# Antibody replacements at the surface of a DUF385 protein

A loop glutamate, flanked at the interface by tryptophans, gives this site its character: a negative charge amid aromatic surface. The target is a DUF385 domain-containing protein from a Nitrososphaerota archaeon, and the binder is an antibody Fv. Every structure and every effect on binding described here is computed rather than measured.

Target sequence: MINPFQFLHINSTGWKSGKQHQIEIWFVQSNERYYIMSELRKQAHWVQNIIHNPRVSFTVNHTTFTGTARIIDQDKEPEVTAGISKLMSTKYGWNEGLIVELKSY

Starting Fv: VH: EVQLQESGPGLVKPSETLSLTCTVSGFSKSSLLVSWVRQPPGKGLEWLGVMWPKDIVQYNSVFKSRLTISKDNSKNQVSLKLSSVTAADTAVYYCARLQINDLVMAYWGQGTLVTVSS VL: DIVLTQSPDSLAVSLGERATINCRASESVTSSGLSYLHWFQQKPGQPPKLLIYRGSYRASGIPDRFSGSGSRTDFTLTISSLQAEDVAVYYCHQDRSVTQTFGGGTKVEIK

Co-folded model of the target and the binder:
């Protein structure tokens, strides 16, 4: 693995195939929740998977959680959007994507 | 729409420095996640290095003593310099931008041929 | 460095038939269930085009006839029903190590 930054692995379930779709992705933590961003926004397969089935598992810092993924609507939650965008920019120098919240059970 | 364009001299003399620029359009300056890949005529692909955020660069171990990758955010450019070139460095040089999720080379320039000849 | 060995170097397949290309890595490119192995298609005079990433996921716009499988050191690209536009050279690529590498390529032709 050559990614020089901290990352999270998320597994979503393929909504047509039923197969697990695992990705490696940058993340930030805020208020005991994890936030990730999709550069391809809703066109990403993993985002389509969570739209149809929000139940996910995700691994960060060697710990695996199960929980739910929620797409953040920037118009309805502008303060969360601004806060997460700032955290992503500070941590990775990038913040241009659709925000997805991961909440563990 | 993301577009990449390589530019630079097509001819470089032996022992001199090959210098190329990749201009990335359709994105902000923070999205200059660019790899350089080359292909000698009639041969396979050879990865050279990658520019990460915060000026972190990774190089192919074979070339790292001769290779410098840098960026200019104000111009949306990532540059490649390869010093002390020989005929073996004649190749088509490509830049490719990484897709942020999974960090794969999803977007490619058309490539530019650089010939090393006296 | 991780060496990727592709086989065969070239193959000729009749239209509509299956083409199978293998890539073997000198050490595992799979970690925690995630494969750092990707497939590219390159037609003459064109840049490489991403087909398959992470061993088995199709890139955007890639037809269903392309599929990838395998793990650890052994990976396969399959074209289930070869079309005329699939004539190209195919490369596997790994980004598991800092120095990334490509396989030597497999040329696919119409028989």
């Amino acid at each position: 693995m050559i990614n020089p930054f901290q990352f999270l692995h998320i597994n979503s379930t393929g909504w047509k195939s039923g197969k697990q779709h695992q990705i490696e992705i940058w993340f930030v933590q805020s208020n005991e929740r994890y936030y990730i961003m999709s550069e391809l926004r809703k066109q990403a397969h993993w985002v389509q998977n969570i739209i149809h089935n929000p139940r996910v598992s995700f691994t960060v810092n060697h710990t695996t959680f199960t929980g739910t993924a929620r797409i953040i609507d920037q118009d309805k939650e502008p303060e969360v959007t601004a806060g997460i965008s700032k955290l992503m920019s500070t941590k990775y120098g990038w913040n241009e994507g659709l925000i997805v919240e991961l909440k563990s059970y | 729409e993301v577009q990449l364009q390589e530019s630079g001299p097509g001819l470089v003399k032996p022992s001199e420095t090959l210098s190329l620029t990749c201009t990335v359009s359709g994105f902000s300056k923070s999205s200059l996640l660019v790899s350089w890949v080359r292909q000698p005529p009639g041969k396979g692909l050879e990865w050279l290095g990658v520019m990460w955020p915060k000026d972190i660069v990774q190089y192919n171990s074979v070339f790292k003593s001769r290779l410098t990758i840098s960026k200019d955010n104000s111009k949306n450019q990532v540059s490649l310099k390869l010093s002390s070139v020989t005929a073996a460095d004649t190749a088509v040089y490509y830049c490719a931008r990484l897709q942020i999720n999974d960090l794969v080379m999803a977007y490619w320039g058309q490539g530019t041929l650089v010939t090393v000849s006296s | 460095d991780i060496v990727l060995t592709q086989s065969p170097d070239s193959l000729a397949v009749s239209l509509g038939e299956r083409a199978t290309i293998n890539c073997r890595a000198s050490e595992s490119v799979t970690s925690s269930g995630l494969s750092y192995l990707h497939w590219f298609q390159q037609k003459p005079g064109q840049p490489p085009k991403l087909l398959i990433y992470r061993g088995s996921y199709r890139a955007s716009g890639i037809p269903d006839r392309f599929s990838g499988s395998g793990s650890r050191t052994d990976f396969t690209l399959t074209i289930s029903s070869l079309q005329a536009e699939d004539v190209a050279v195919y490369y596997c690529h790994q980004d598991r190590s800092v120095t990334q590498t490509f396989g030597g390529g497999t040329k696919v032709e119409i028989k």

Numbering runs sequentially along each chain and follows no antibody scheme. Binder residues carry the label VH or VL, and unlabelled residues belong to the target.

In the starting model that glutamate, Glu39, forms a salt bridge with VH Arg97, while VH Ile100 lies against it and against Trp26 and Trp94. Further along CDR-H3, VH Asn101 and VH Asp102 hydrogen-bond to the target's backbone. CDR-H2 covers Ile2, Pro4 and Phe5 near the N-terminus, and VL meets the strand running from His21 to Glu24.

1. VL S97Y leaves predicted affinity about where it is in the starting design. The serine, in CDR-L3, only grazes Met1 and Ile2, and the tyrosine does no more than brush Ile2. The larger ring apparently finds no useful surface at this edge of the site, and the replacement is not kept.

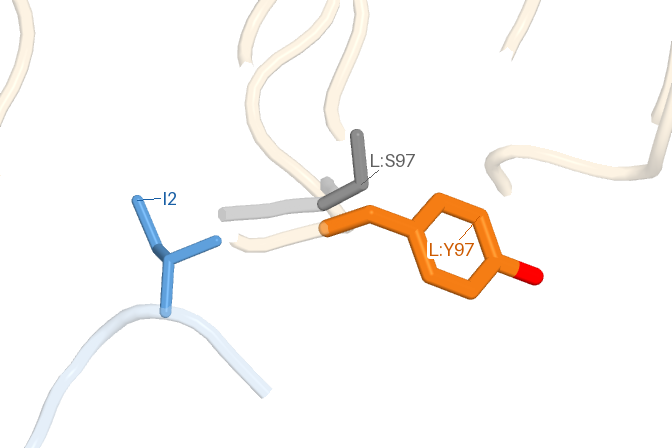
VL S97Y beside Ile2, with the old side chain in gray, the new one in orange and the target in blue. Only one of the repeated predictions is pictured each time, with dashes for its possible hydrogen bonds; the text counts only contacts that most of the models share.

2. With VH R97Y and VL R58E, predicted binding is weaker than in the starting design. VH Tyr97 still lies against Glu39 and hydrogen-bonds to it, but a neutral phenol cannot replace the arginine's salt bridge. In CDR-L2, VL Glu58 gives up a glancing contact with His45. CDR-H1 also adjusts, gaining packing against Trp94 and Glu96 while losing the hydrogen bond from VH Ser28 to Glu96. The lost charge pair is a plausible cause, though neither replacement is tested alone. Both are dropped.

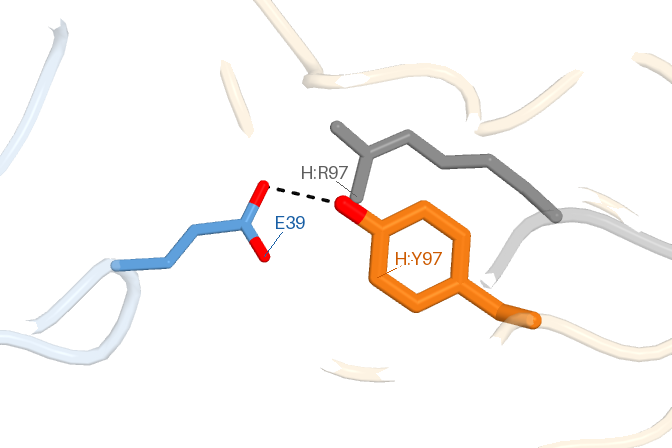
VH R97Y shown with the target's Glu39.

3. The pair VH I100K and VL Y57S is expected to reduce affinity. VH Lys100 makes a salt bridge with Glu39 and still reaches Trp94, but the isoleucine's contact with Trp26 and its backbone hydrogen bond to Glu39 are gone. VL Tyr57, in CDR-L2, rests on His21 and bonds to the Gln22 backbone, whereas serine does neither. The new charge pair seems too little to repay the combined losses, and the starting design remains the best design so far.

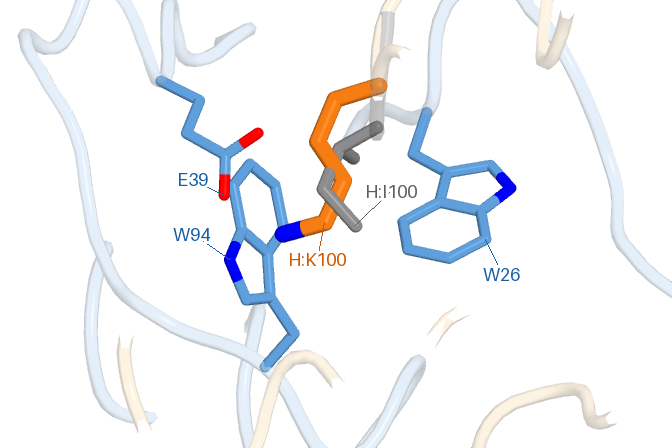
VH I100K among Trp26, Glu39 and Trp94.

4. VH Q99T alone makes no appreciable difference to predicted binding. This CDR-H3 glutamine leans on Leu40, while the shorter threonine has no lasting contact here. The hydrogen bonds from VH Ile100 to Glu39 and from VH Asn101 to Met37 also lapse, and VH Ser31 comes against Trp94. These shifts may offset one another or simply matter little. The glutamine stays.

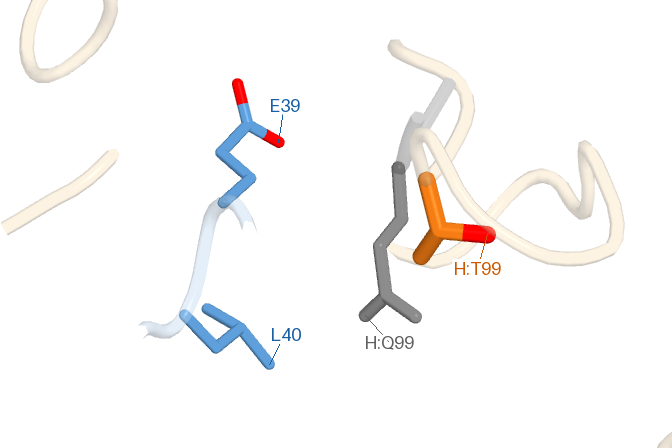
VH Q99T next to Glu39 and Leu40.

5. Combining VH P53I with VL L34V puts the design far behind in the prediction. The CDR-H2 proline sits against Phe5 and Trp26; isoleucine keeps Trp26 but exchanges Phe5 for Pro4 and Tyr92. Nearby, VH Trp52 loses Pro4 and VH Gln58 loses its hydrogen bond to the Ile2 backbone, which suggests that the proline's rigid ring helps seat the loop. In CDR-L1, the shorter VL Val34 keeps His9 but no longer reaches Gln22. Either replacement could contribute, and neither is retained.

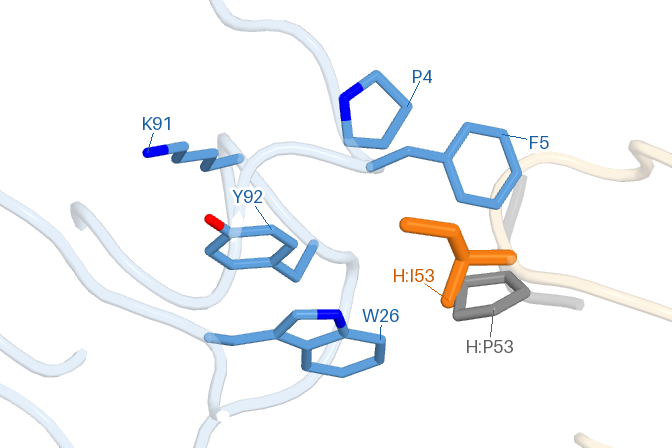
VH P53I with Pro4, Phe5, Trp26, Lys91 and Tyr92.

6. For VL Y57H, predicted affinity is essentially unchanged. Histidine reproduces the tyrosine's packing against His21 and its hydrogen bond to the Gln22 backbone, although VL Tyr36 and VL Arg96 lose their hold on Met1. Set beside the serine of trial 3, this suggests that a ring with a polar group is what maintains these contacts. The starting design stands.

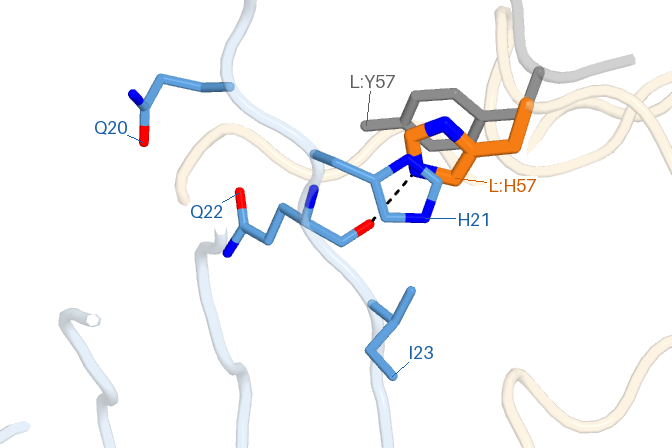
VL Y57H alongside Gln20, His21, Gln22 and Ile23.

7. VH S30Y comes out level with the best design so far in the prediction. The CDR-H1 serine skims Gly93, Trp94 and Glu96, and the tyrosine skims only Gly93. Having a tryptophan nearby does not ensure that an added ring will stack on it, and the replacement is set aside.

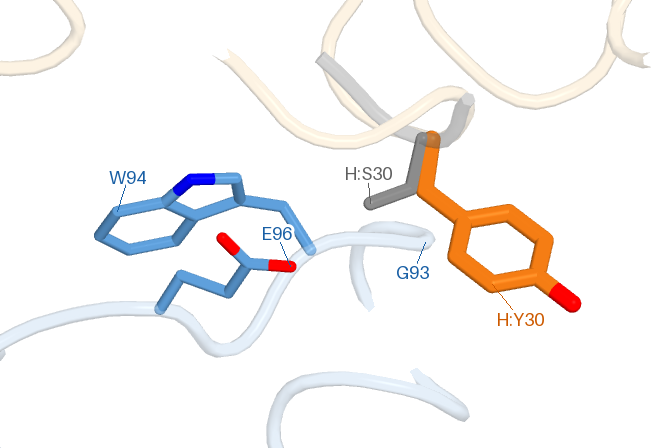
VH S30Y near Gly93, Trp94 and Glu96.

8. Together, VL S32A and VL V98I are expected to leave affinity much as it is. In CDR-L1, the serine makes a faint contact with Gln22, and the alanine makes equally faint ones with His9 and Gln22. In CDR-L3, valine and isoleucine both just reach Ile2. These positions seem too peripheral for modest changes to register, so neither goes forward.

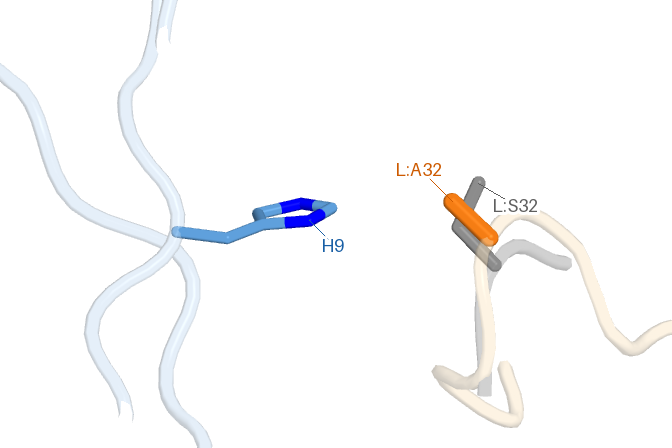
VL S32A beside the target's His9.

9. With VH P53D and VH N101S, predicted binding is far weaker. The complex can no longer be modelled reliably, so the new side chains cannot be assigned contacts. The original proline lies against Phe5 and Trp26, where a carboxylate would probably be costly to bury. The original asparagine touches Ile25 and bonds to the backbone of Met37 and Glu39, which serine may be too short to reach. Both explanations are inferences from the starting structure, and the pair is discarded.

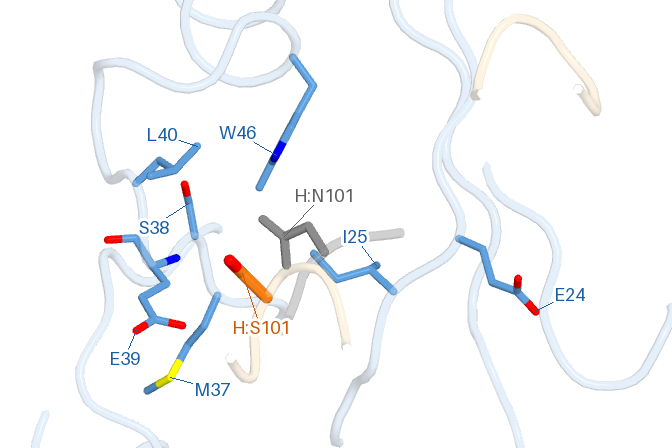
VH N101S with Glu24, Ile25, Met37, Ser38, Glu39, Leu40 and Trp46.

10. VH S30N with VH I56L gives about the same predicted affinity as the starting design. The asparagine stays on the fringe by Gly93 and Trp94, much like the serine. In CDR-H2, leucine keeps the isoleucine's contact with Pro4 but loses Phe5. Hydrogen bonds from VH Gln58 and VL Arg96 to the target's N-terminal backbone also disappear, so that region appears to tolerate some loosening. Neither replacement is adopted.

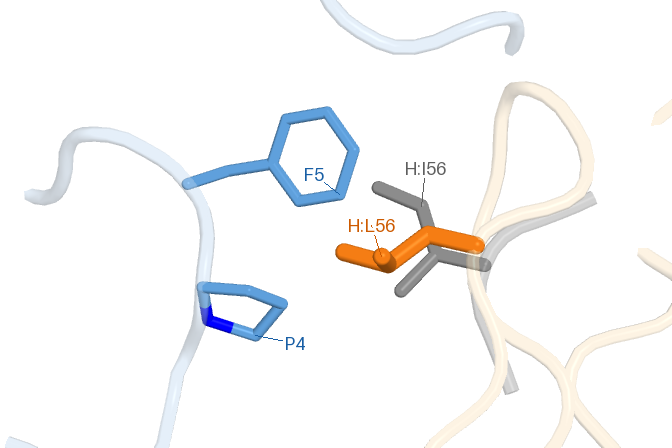
VH I56L shown with Pro4 and Phe5.

11. VH K54N and VL Y36V together are expected to reduce affinity sharply. The CDR-H2 lysine hydrogen-bonds to the backbone of Thr90, in a helix, while the shorter asparagine merely brushes Phe5 and Lys91. The CDR-L1 tyrosine lies against Met1 and Glu24 and hydrogen-bonds to the latter; valine keeps only a trace of the Met1 contact. Each replacement seems to remove the reach needed for a polar contact, but their shares of the loss cannot be separated. Both are rejected.

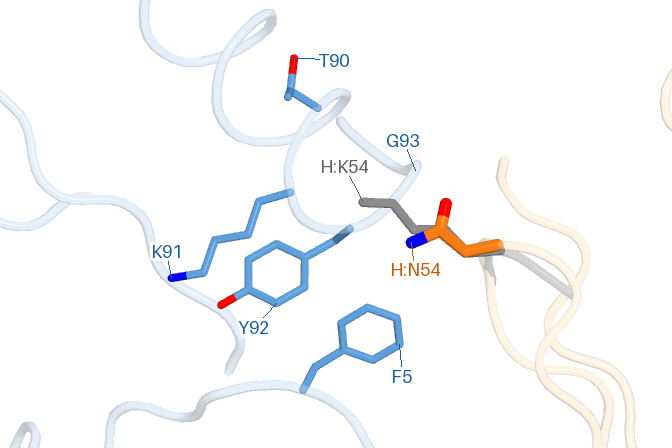
VH K54N with Phe5 and the stretch from Thr90 to Gly93.

12. Predicted binding holds steady with VH S28R and VH I56V. The arginine forms no salt bridge with Glu96 and hardly meets it, whereas the serine makes a hydrogen bond. VH Val56, like the leucine before it, keeps Pro4 and lets go of Phe5. New packing of VH Lys29 against Glu96 and VH Ser31 against Trp94 may compensate. The best design so far is still the starting one.

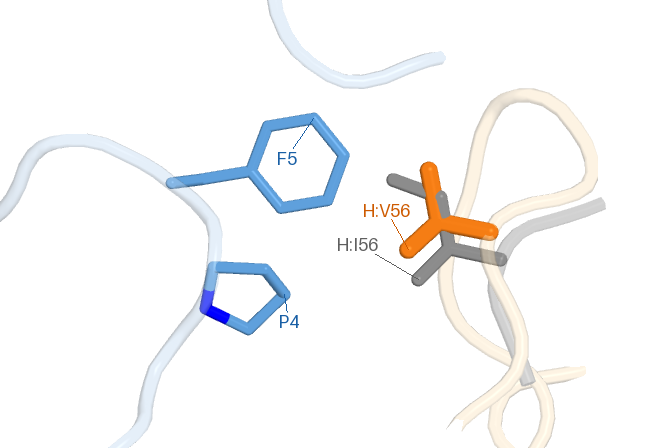
VH I56V next to Pro4 and Phe5.

13. VH F27Y plus VL D95N comes out neither ahead nor behind in the prediction. Either CDR-H1 ring lies against Glu39, and the added hydroxyl finds no partner on the target. In CDR-L3, asparagine has a looser contact with Ile2 than aspartate does, and elsewhere VH Ser28 loses its bond to Glu96. These differences appear minor, and the pair is not carried forward.

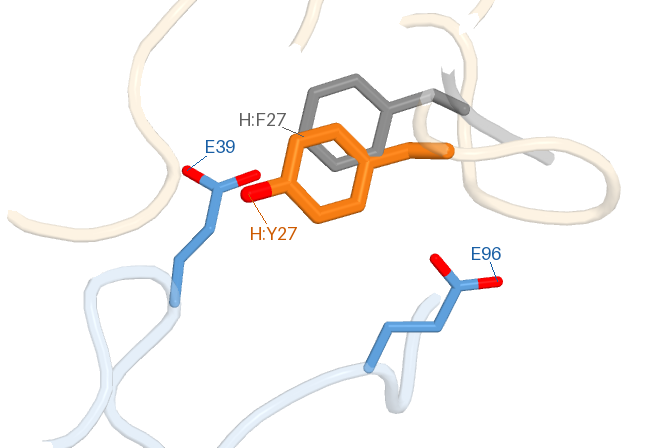
VH F27Y with Glu39 and Glu96.

14. With VH N101D, predicted affinity is higher. The asparagine touches Ile25 and bonds to the backbone of Met37 and Glu39. The aspartate instead settles against Ser38 and Leu40, hydrogen-bonding to Ser38, Trp46 and the backbone of Glu39 and Leu40. An acid so close to Glu39 might look unpromising, but a serine hydroxyl, an indole NH and backbone amides can all donate hydrogen bonds. They probably suit a carboxylate, which accepts through both oxygens, better than an amide. VH Ser31 also gains contact with Trp94. This single replacement is kept and gives the new best design so far.

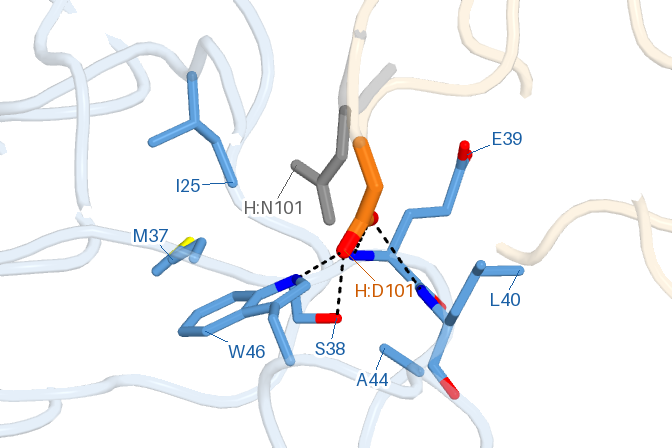
VH N101D among Ile25, Met37, Ser38, Glu39, Leu40, Ala44 and Trp46.

15. Adding VH S31A and VL Y36L to that design makes predicted binding weaker. VH Ala31, in CDR-H1, rests on Trp94 just as the serine does. VL Tyr36 here lies against Ile2 and Glu24 and hydrogen-bonds to Glu24, while leucine makes no stable contact with the target. Taken with trial 11, this points toward loss of the tyrosine, although neither trial isolates it. The design carrying only VH N101D is retained.

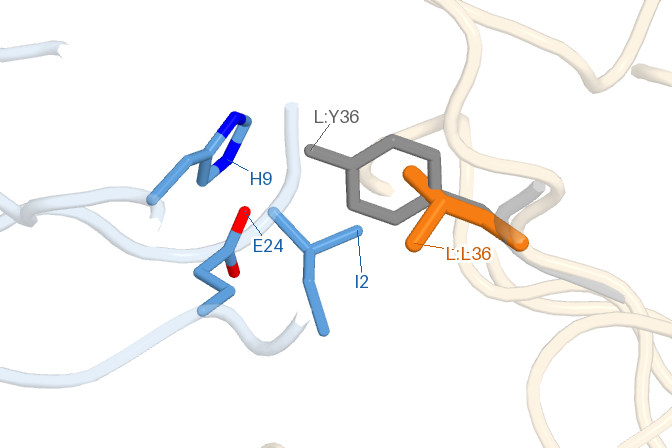
VL Y36L with Ile2, His9 and Glu24.

16. VH Q99T and VH D102Y, added to VH N101D, are expected to enhance affinity. VH Asp102 touches Ile23 and hydrogen-bonds to the Glu24 backbone. Tyrosine gives up that bonding, spreads across His21, Ile23, Leu40 and Trp46, and bonds to the His45 backbone. VH Thr99 this time keeps the glutamine's contact with Leu40. Elsewhere, VH Trp52 gains Met1 and Phe5, VH Leu32 takes over from VH Ser31 at Trp94, and VL Arg54 loses its salt bridge with Glu24. A ring covering this largely hydrophobic patch is the likeliest explanation, since VH Q99T is neutral in trial 4. That trial has a different background, however, so the threonine may contribute. Both replacements are kept.

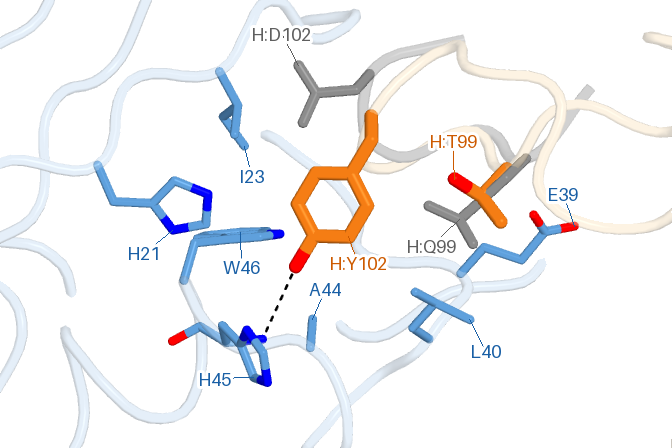
VH D102Y and VH Q99T with His21, Ile23, Glu39, Leu40, Ala44, His45 and Trp46.

The best design overall carries VH Q99T, VH N101D and VH D102Y, all in CDR-H3. It comes out far ahead of the starting design in the prediction, and its interface is modelled with confidence.

Final Fv: VH: EVQLQESGPGLVKPSETLSLTCTVSGFSKSSLLVSWVRQPPGKGLEWLGVMWPKDIVQYNSVFKSRLTISKDNSKNQVSLKLSSVTAADTAVYYCARLTIDYLVMAYWGQGTLVTVSS VL: DIVLTQSPDSLAVSLGERATINCRASESVTSSGLSYLHWFQQKPGQPPKLLIYRGSYRASGIPDRFSGSGSRTDFTLTISSLQAEDVAVYYCHQDRSVTQTFGGGTKVEIK

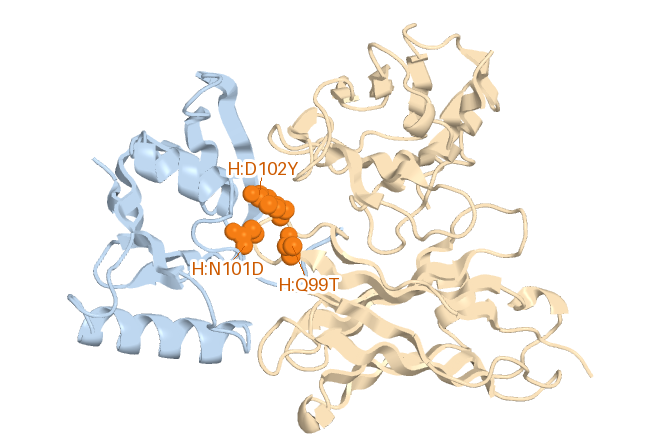
The whole final complex, with the target in pale blue, the binder in pale orange and the side chains that differ from the start as orange spheres.

The predictions favor a binder whose CDR-H3 fits the surface around Glu39 and Leu40. The clearest preference is for aspartate at VH 101, accepting hydrogen bonds from Ser38, Trp46 and the loop backbone. Paired replacements support, less directly, a tyrosine at VH 102 over His21, Ile23, Leu40 and Trp46, an arginine at VH 97 opposite Glu39, and a hydrophobic side chain at VH 100 against Trp26 and Trp94. Threonine is accommodated at VH 99.

Around that core, the favored designs keep proline at VH 53 against Phe5 and Trp26, lysine at VH 54 reaching the Thr90 backbone, and leucine at VL 34 spanning His9 and Gln22. They also keep tyrosine at VL 36 for Glu24, while either tyrosine or histidine serves at VL 57 against His21. The predictions argue against combinations that shorten these side chains, replace the proline, remove the arginine's charge or put a charge against Trp26. The replacements tried at VH 27, 28, 30 and 56 and at VL 32, 95, 97 and 98 are tolerated but bring no predicted gain in affinity.